The starting design is a helical minibinder of 72 residues that rests against a largely helical face of its target, the probable transcription termination protein NusA from a Candidatus Bathyarchaeota archaeon.

Target sequence: MNMSSKSDVKVSWSNQELSYIGFFENATGARVVDCLITNNDKTVFFLLKPEDFERIKNSCKILLQHFSKRIGKEVHVMGFNEDLETFLRQALYPARVLNVQVENGAKGGRVVYVTVSEMDKGKAIGRNGFRIQGIREFAKRHFGVSDVKIR

Starting design: SDRALAMLFFRNLIRGDPEFAELARELGVEATDEVLEDLADRKERLERRGELTVDSVEEAIREVIREWARRQ

Nothing here has been made or tested; structures and outcomes alike are computed.

In the binder's first helix, Phe9 lies against target Leu63, and Asn12 meets Asn26 and Ala27. Binder Leu52, Val54 and Val57 cover the target's Ile62, Gln65 and His66, and Phe20 also leans on His66. The binder's acidic Asp17, Glu19, Asp55 and Glu58 pair with target Lys69 or Arg70. Each trial mutates the template, meaning the best design so far.

## Trial 1: Glu58Leu

Binder Glu58, in the fourth helix, lies against and hydrogen-bonds to target His66 and forms a salt bridge with Lys69. If Glu58Leu were made, would binding suffer?

Prediction: Yes, severely. No reliable bound arrangement emerges, probably because leucine offers neither a charge nor a hydrogen-bond acceptor.

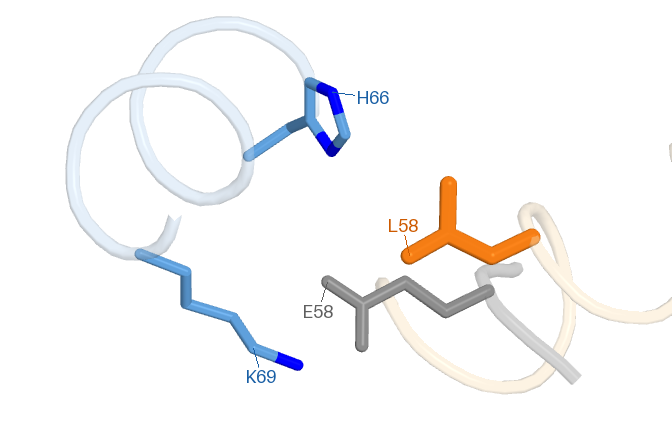
Glu58Leu near target His66 and Lys69, with the old side chain gray, the new one orange and target residues blue. The close-ups each come from a single predicted structure, whose polar contacts are dashed; the text follows the consensus of the predictions, so the two can differ.

## Trial 2: Asp17Phe

Binder Asp17, in a loop, hydrogen-bonds to target His66 and pairs with Arg70. Does Asp17Phe affect binding?

Prediction: It seems to: binding weakens greatly. The binder's placement becomes uncertain, plausibly because Arg70 loses a charged partner.

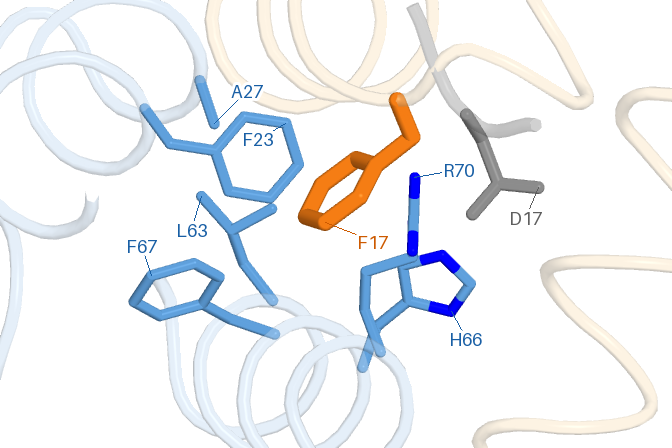
Asp17Phe with target Phe23, Ala27, Leu63, His66, Phe67 and Arg70.

## Trial 3: Glu58Ile

The template retains Glu58 and its links to target His66 and Lys69. Would Glu58Ile compromise the binder's hold?

Prediction: Yes, very likely, and badly. As with leucine, no convincing complex forms, suggesting that hydrocarbon of either shape cannot replace the carboxylate.

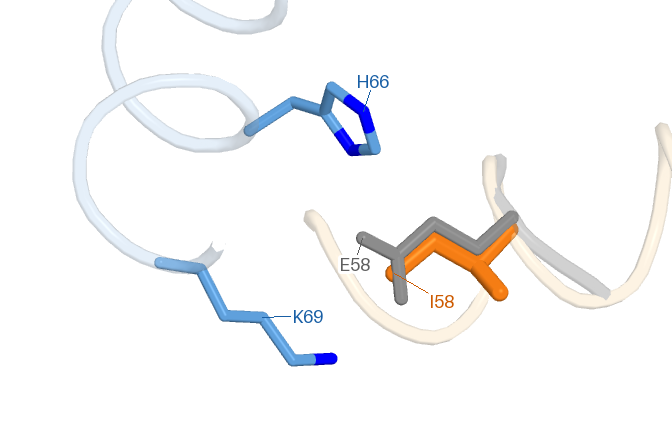
Glu58Ile laid onto the earlier design's pose, with target His66 and Lys69.

## Trial 4: Phe20Trp

Binder Phe20, in the second helix, rests on target His66. Would the Phe20Trp variant lose grip?

Prediction: Yes, its grip would loosen sharply. The model cannot place the binder with confidence. The larger ring may not fit, though the contacts do not settle this.

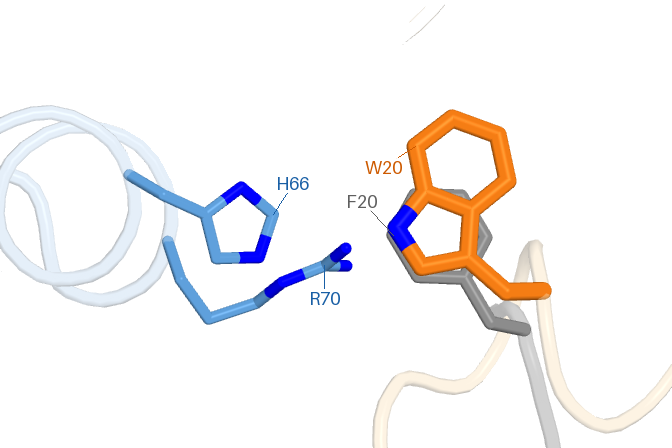
Phe20Trp with target His66 and Arg70.

## Trial 5: Leu13Phe

Binder Leu13, in the first helix, only grazes target His66. Is binding lower or higher after Leu13Phe?

Prediction: Much lower. No dependable binding position is found. So light a contact need not mean spare room, and the ring may crowd its neighbours.

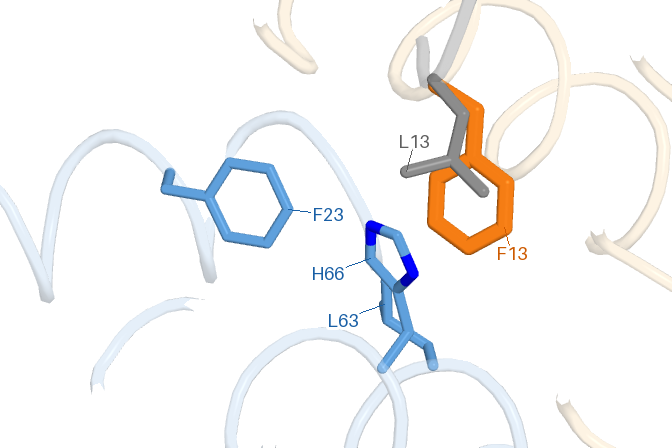
Leu13Phe with target Phe23, Leu63 and His66.

## Trial 6: Asp17Thr

Binder Asp17 still engages target His66 and Arg70. Is Asp17Thr bad news for binding?

Prediction: Yes, very bad news. The docking is again uncertain. Small, polar threonine fails as bulky phenylalanine does, which points to the lost negative charge.

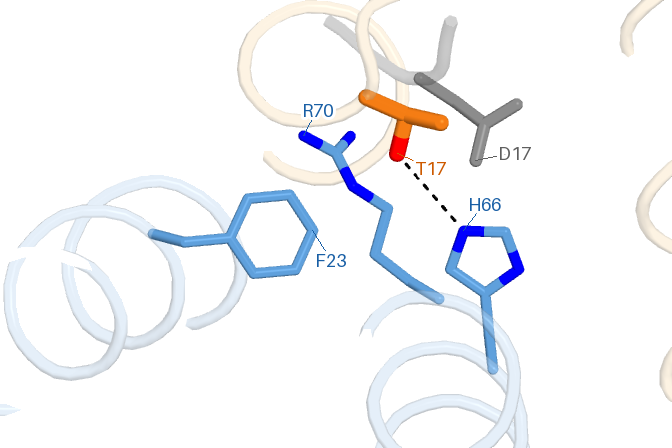
Asp17Thr with target Phe23, His66 and Arg70.

## Trial 7: Thr53Ile

Binder Thr53, in the loop before the fourth helix, brushes target Ile62. If Thr53Ile were made, would binding suffer?

Prediction: Yes, heavily, with no trustworthy complex. The faint contact does not explain this; the threonine hydroxyl might cap the start of the binder's own helix.

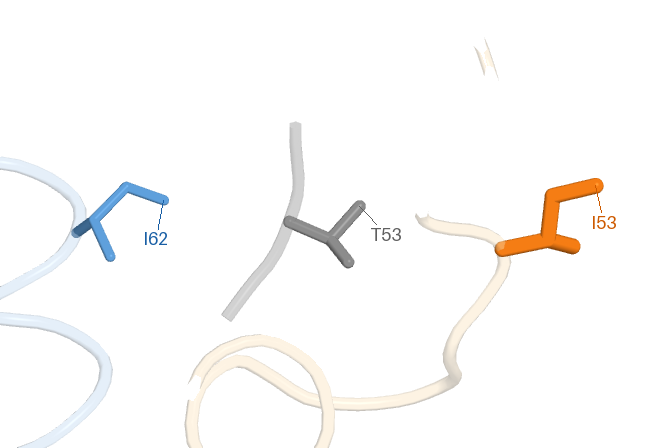
Thr53Ile laid onto the earlier design's pose, with target Ile62.

## Trial 8: Leu8Arg

Binder Leu8, in the first helix, has no lasting contact with the target. Does Leu8Arg affect binding?

Prediction: It seems to: binding improves. Arg8 hydrogen-bonds to the backbone of target Asn26 and lies along Ala27, Thr28 and Gly29. Binder Asp2 also gains a hydrogen bond to Ser59, and Leu5 settles against Thr28 and Ile56. Arginine's long reach and hydrogen-bond donors probably suit this helix end, where backbone carbonyls tend to be exposed. This variant becomes the template.

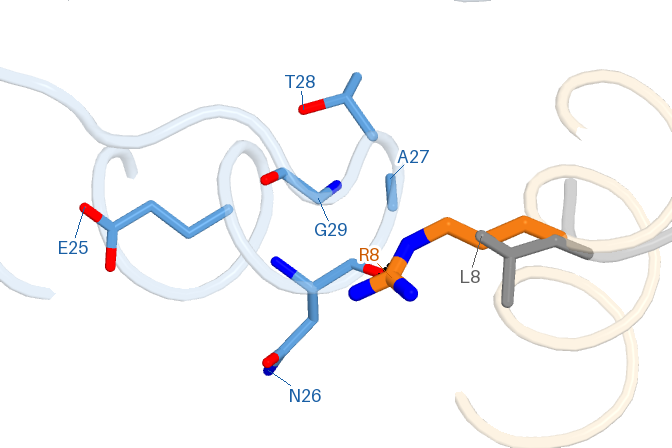
Leu8Arg with target Glu25, Asn26, Ala27, Thr28 and Gly29.

## Trial 9: Phe9Trp

In the new template, binder Phe9 sits against target Ile62 and Leu63. Would Phe9Trp compromise the hold?

Prediction: Unlikely; the hold would probably tighten. Trp9 keeps those contacts and extends to His66, so the broader ring seems to cover this nonpolar patch more fully. Elsewhere, binder Asp2 nestles against Ser59, Leu5 reaches Cys60 and Glu58 pairs with Arg70, while Asp17 loses its hydrogen bond to His66. The template now carries Arg8 and Trp9.

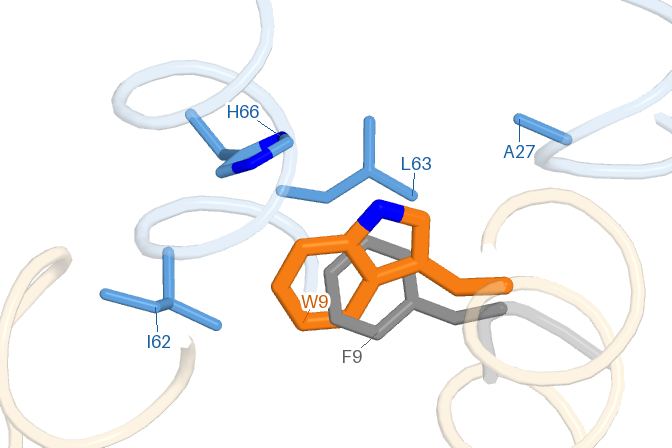
Phe9Trp with target Ala27, Ile62, Leu63 and His66.

## Trial 10: Thr53Ile

Binder Thr53 still only skims target Ile62. With Arg8 and Trp9 present, would the Thr53Ile variant lose grip?

Prediction: Yes, its grip would loosen greatly. The binder again finds no assured position. The gains in the first helix do not rescue it, consistent with a structural role for threonine.

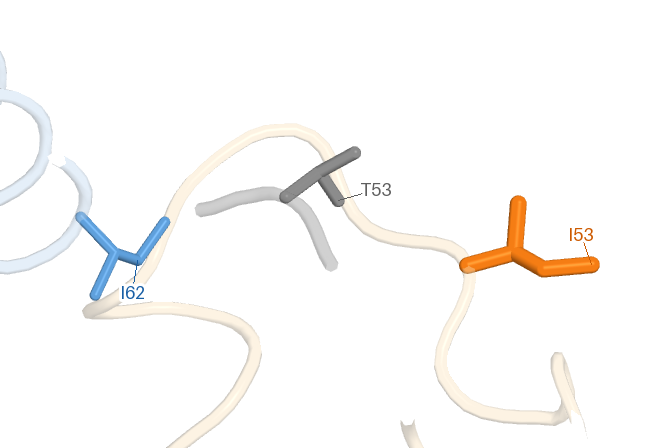
Thr53Ile laid onto the earlier design's pose, with target Ile62.

## Trial 11: Phe20Asp

Binder Phe20 now makes only glancing contact with target His66 and Arg70. Is binding lower or higher after Phe20Asp?

Prediction: Far lower. No credible complex appears, despite the positive charge nearby. Since tryptophan also fails, phenylalanine's particular size and nonpolar character may support the binder's own packing.

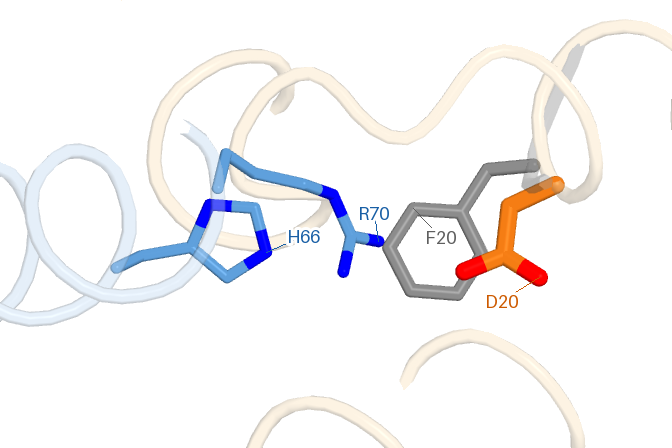
Phe20Asp laid onto the earlier design's pose, with target His66 and Arg70.

## Trial 12: Val57Tyr

Binder Val57, in the fourth helix, lightly touches target Ile62 in this template. Is Val57Tyr bad news for binding?

Prediction: Yes, very bad news. Tyr57 spreads over Ile62, Leu63 and His66, but binder Trp9 loses Ile62 and His66 and meets Phe23 and Ala27 instead. Binder Leu5 gains Leu63, and Asn12 loses its packing against Asn26. The two large rings apparently compete for the same patch.

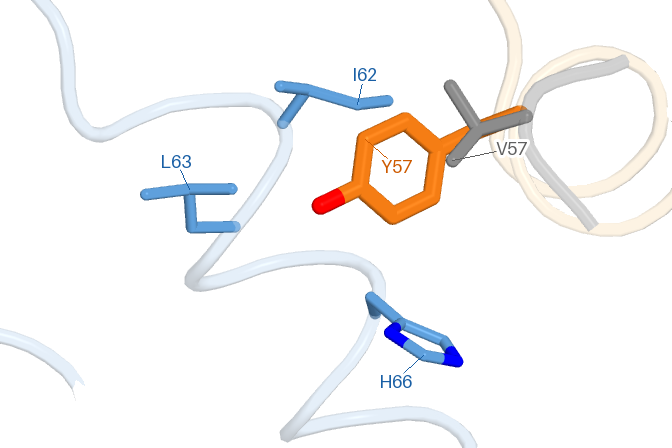
Val57Tyr with target Ile62, Leu63 and His66.

## Trial 13: Asn12Leu

Binder Asn12, in the first helix, lies against target Asn26 and Ala27. If Asn12Leu were made, would binding suffer?

Prediction: Yes, considerably. Leu12 keeps both contacts and adds Phe23, while binder Asp2 no longer sits snugly against Ser59. A bulky nonpolar group here may nudge the helix out of place.

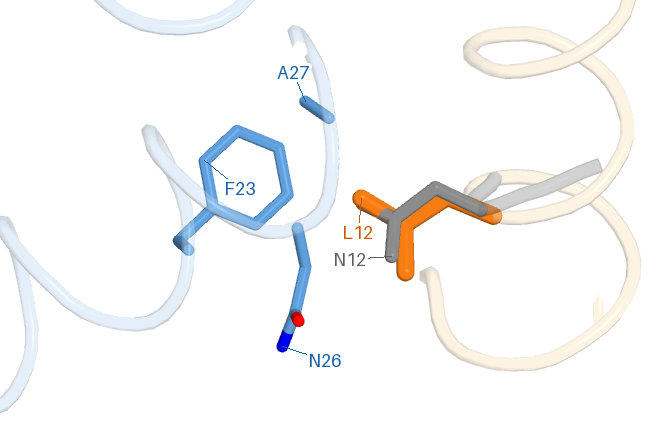
Asn12Leu with target Phe23, Asn26 and Ala27.

## Trial 14: Asn12Ser

The template keeps Asn12 beside target Asn26 and Ala27. Does Asn12Ser affect binding?

Prediction: It seems to: binding improves. Ser12 touches the same residues, so the contacts alone do not explain the gain. Given leucine's result, a small polar side chain may let the helix sit more comfortably. Ser12 joins Arg8 and Trp9 in the template.

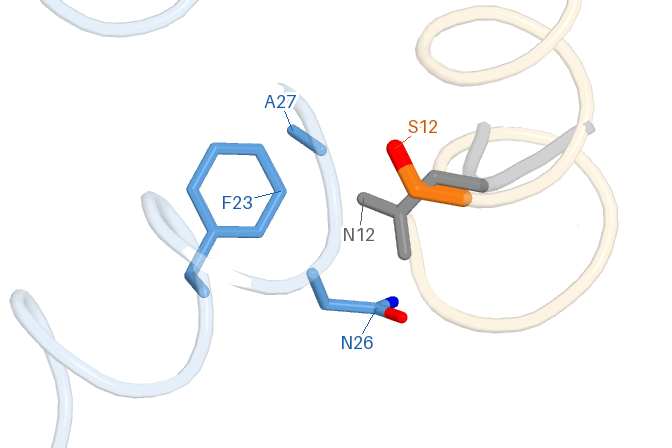
Asn12Ser with target Phe23, Asn26 and Ala27.

## Trial 15: Asp2Phe

Binder Asp2, at the start of the first helix, touches and hydrogen-bonds to target Ser59. Would Asp2Phe compromise the hold?

Prediction: Yes, probably to a large degree. Phe2 still touches Ser59 but cannot make the hydrogen bond, and binder Val57 loses its packing on Ile62. This loop serine appears to favor a polar partner.

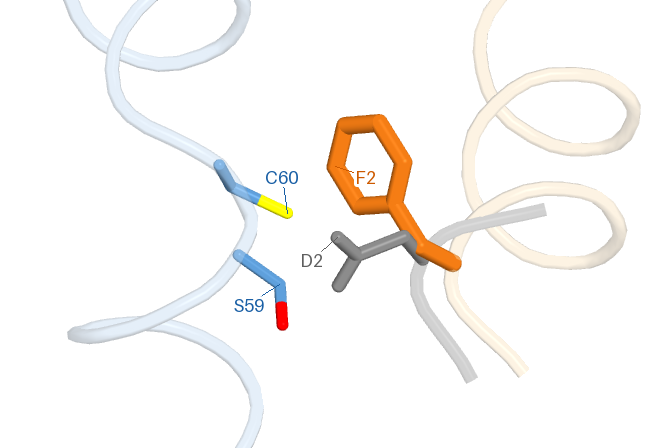
Asp2Phe with target Ser59 and Cys60.

## Trial 16: Leu13Thr

Binder Leu13 now rests firmly on target His66. Would the Leu13Thr variant lose grip?

Prediction: Yes, its grip would loosen greatly. Thr13 hardly reaches His66. Binder Leu5 gains Leu63 and Ser12 hydrogen-bonds to Asn26, but Asp2 loses its packing on Ser59, Trp9 leaves Ile62, and Glu19 loses its salt bridge to Arg70. With phenylalanine also failing, the position seems to need a medium-sized nonpolar side chain.

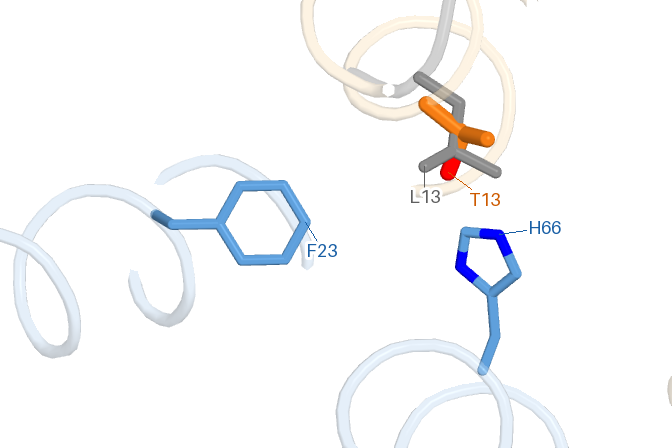
Leu13Thr with target Phe23 and His66.

## What this target wants

The best design, from trial 14, combines Leu8Arg, Phe9Trp and Asn12Ser. Its interface is modelled with confidence, and it is predicted to bind far better than the starting design.

Final design: SDRALAMRWFRSLIRGDPEFAELARELGVEATDEVLEDLADRKERLERRGELTVDSVEEAIREVIREWARRQ

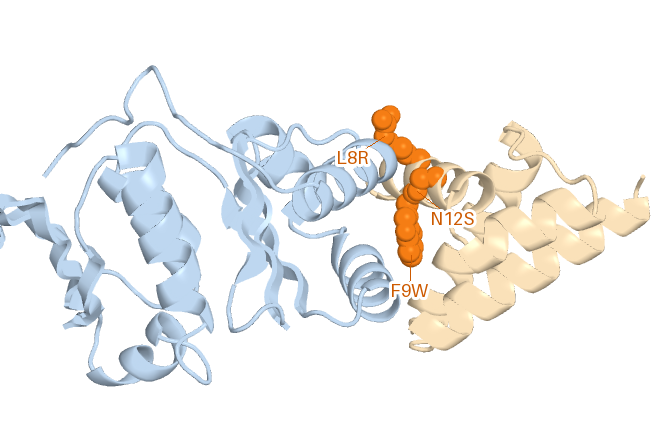
The whole final complex, with the target pale blue, the binder pale orange and side chains that differ from the start as orange spheres.

The predictions favor a first helix that fits closely along the target. Binder Arg8 reaches the backbone of target Asn26, small Ser12 sits by Asn26 and Ala27, and polar Asp2 bonds to Ser59. Nonpolar Leu5 covers Thr28, Ile56 and Cys60. The broad ring of Trp9 spans Ile62, Leu63 and His66, flanked by the more modest Leu13, Leu52, Val54 and Val57.

They also favor acidic partners for target Lys69 and Arg70. Binder Asp17 and Glu58 tolerate none of the uncharged replacements tried, and Glu19 and Asp55, never mutated, add further salt bridges.

The changes to avoid, by these predictions, are removing the acids at binder positions 2, 17 or 58, adding nonpolar bulk at 12, placing a second large ring at 57, and resizing Leu13. Phe20 and Thr53 also seem best kept, although they hardly touch the target.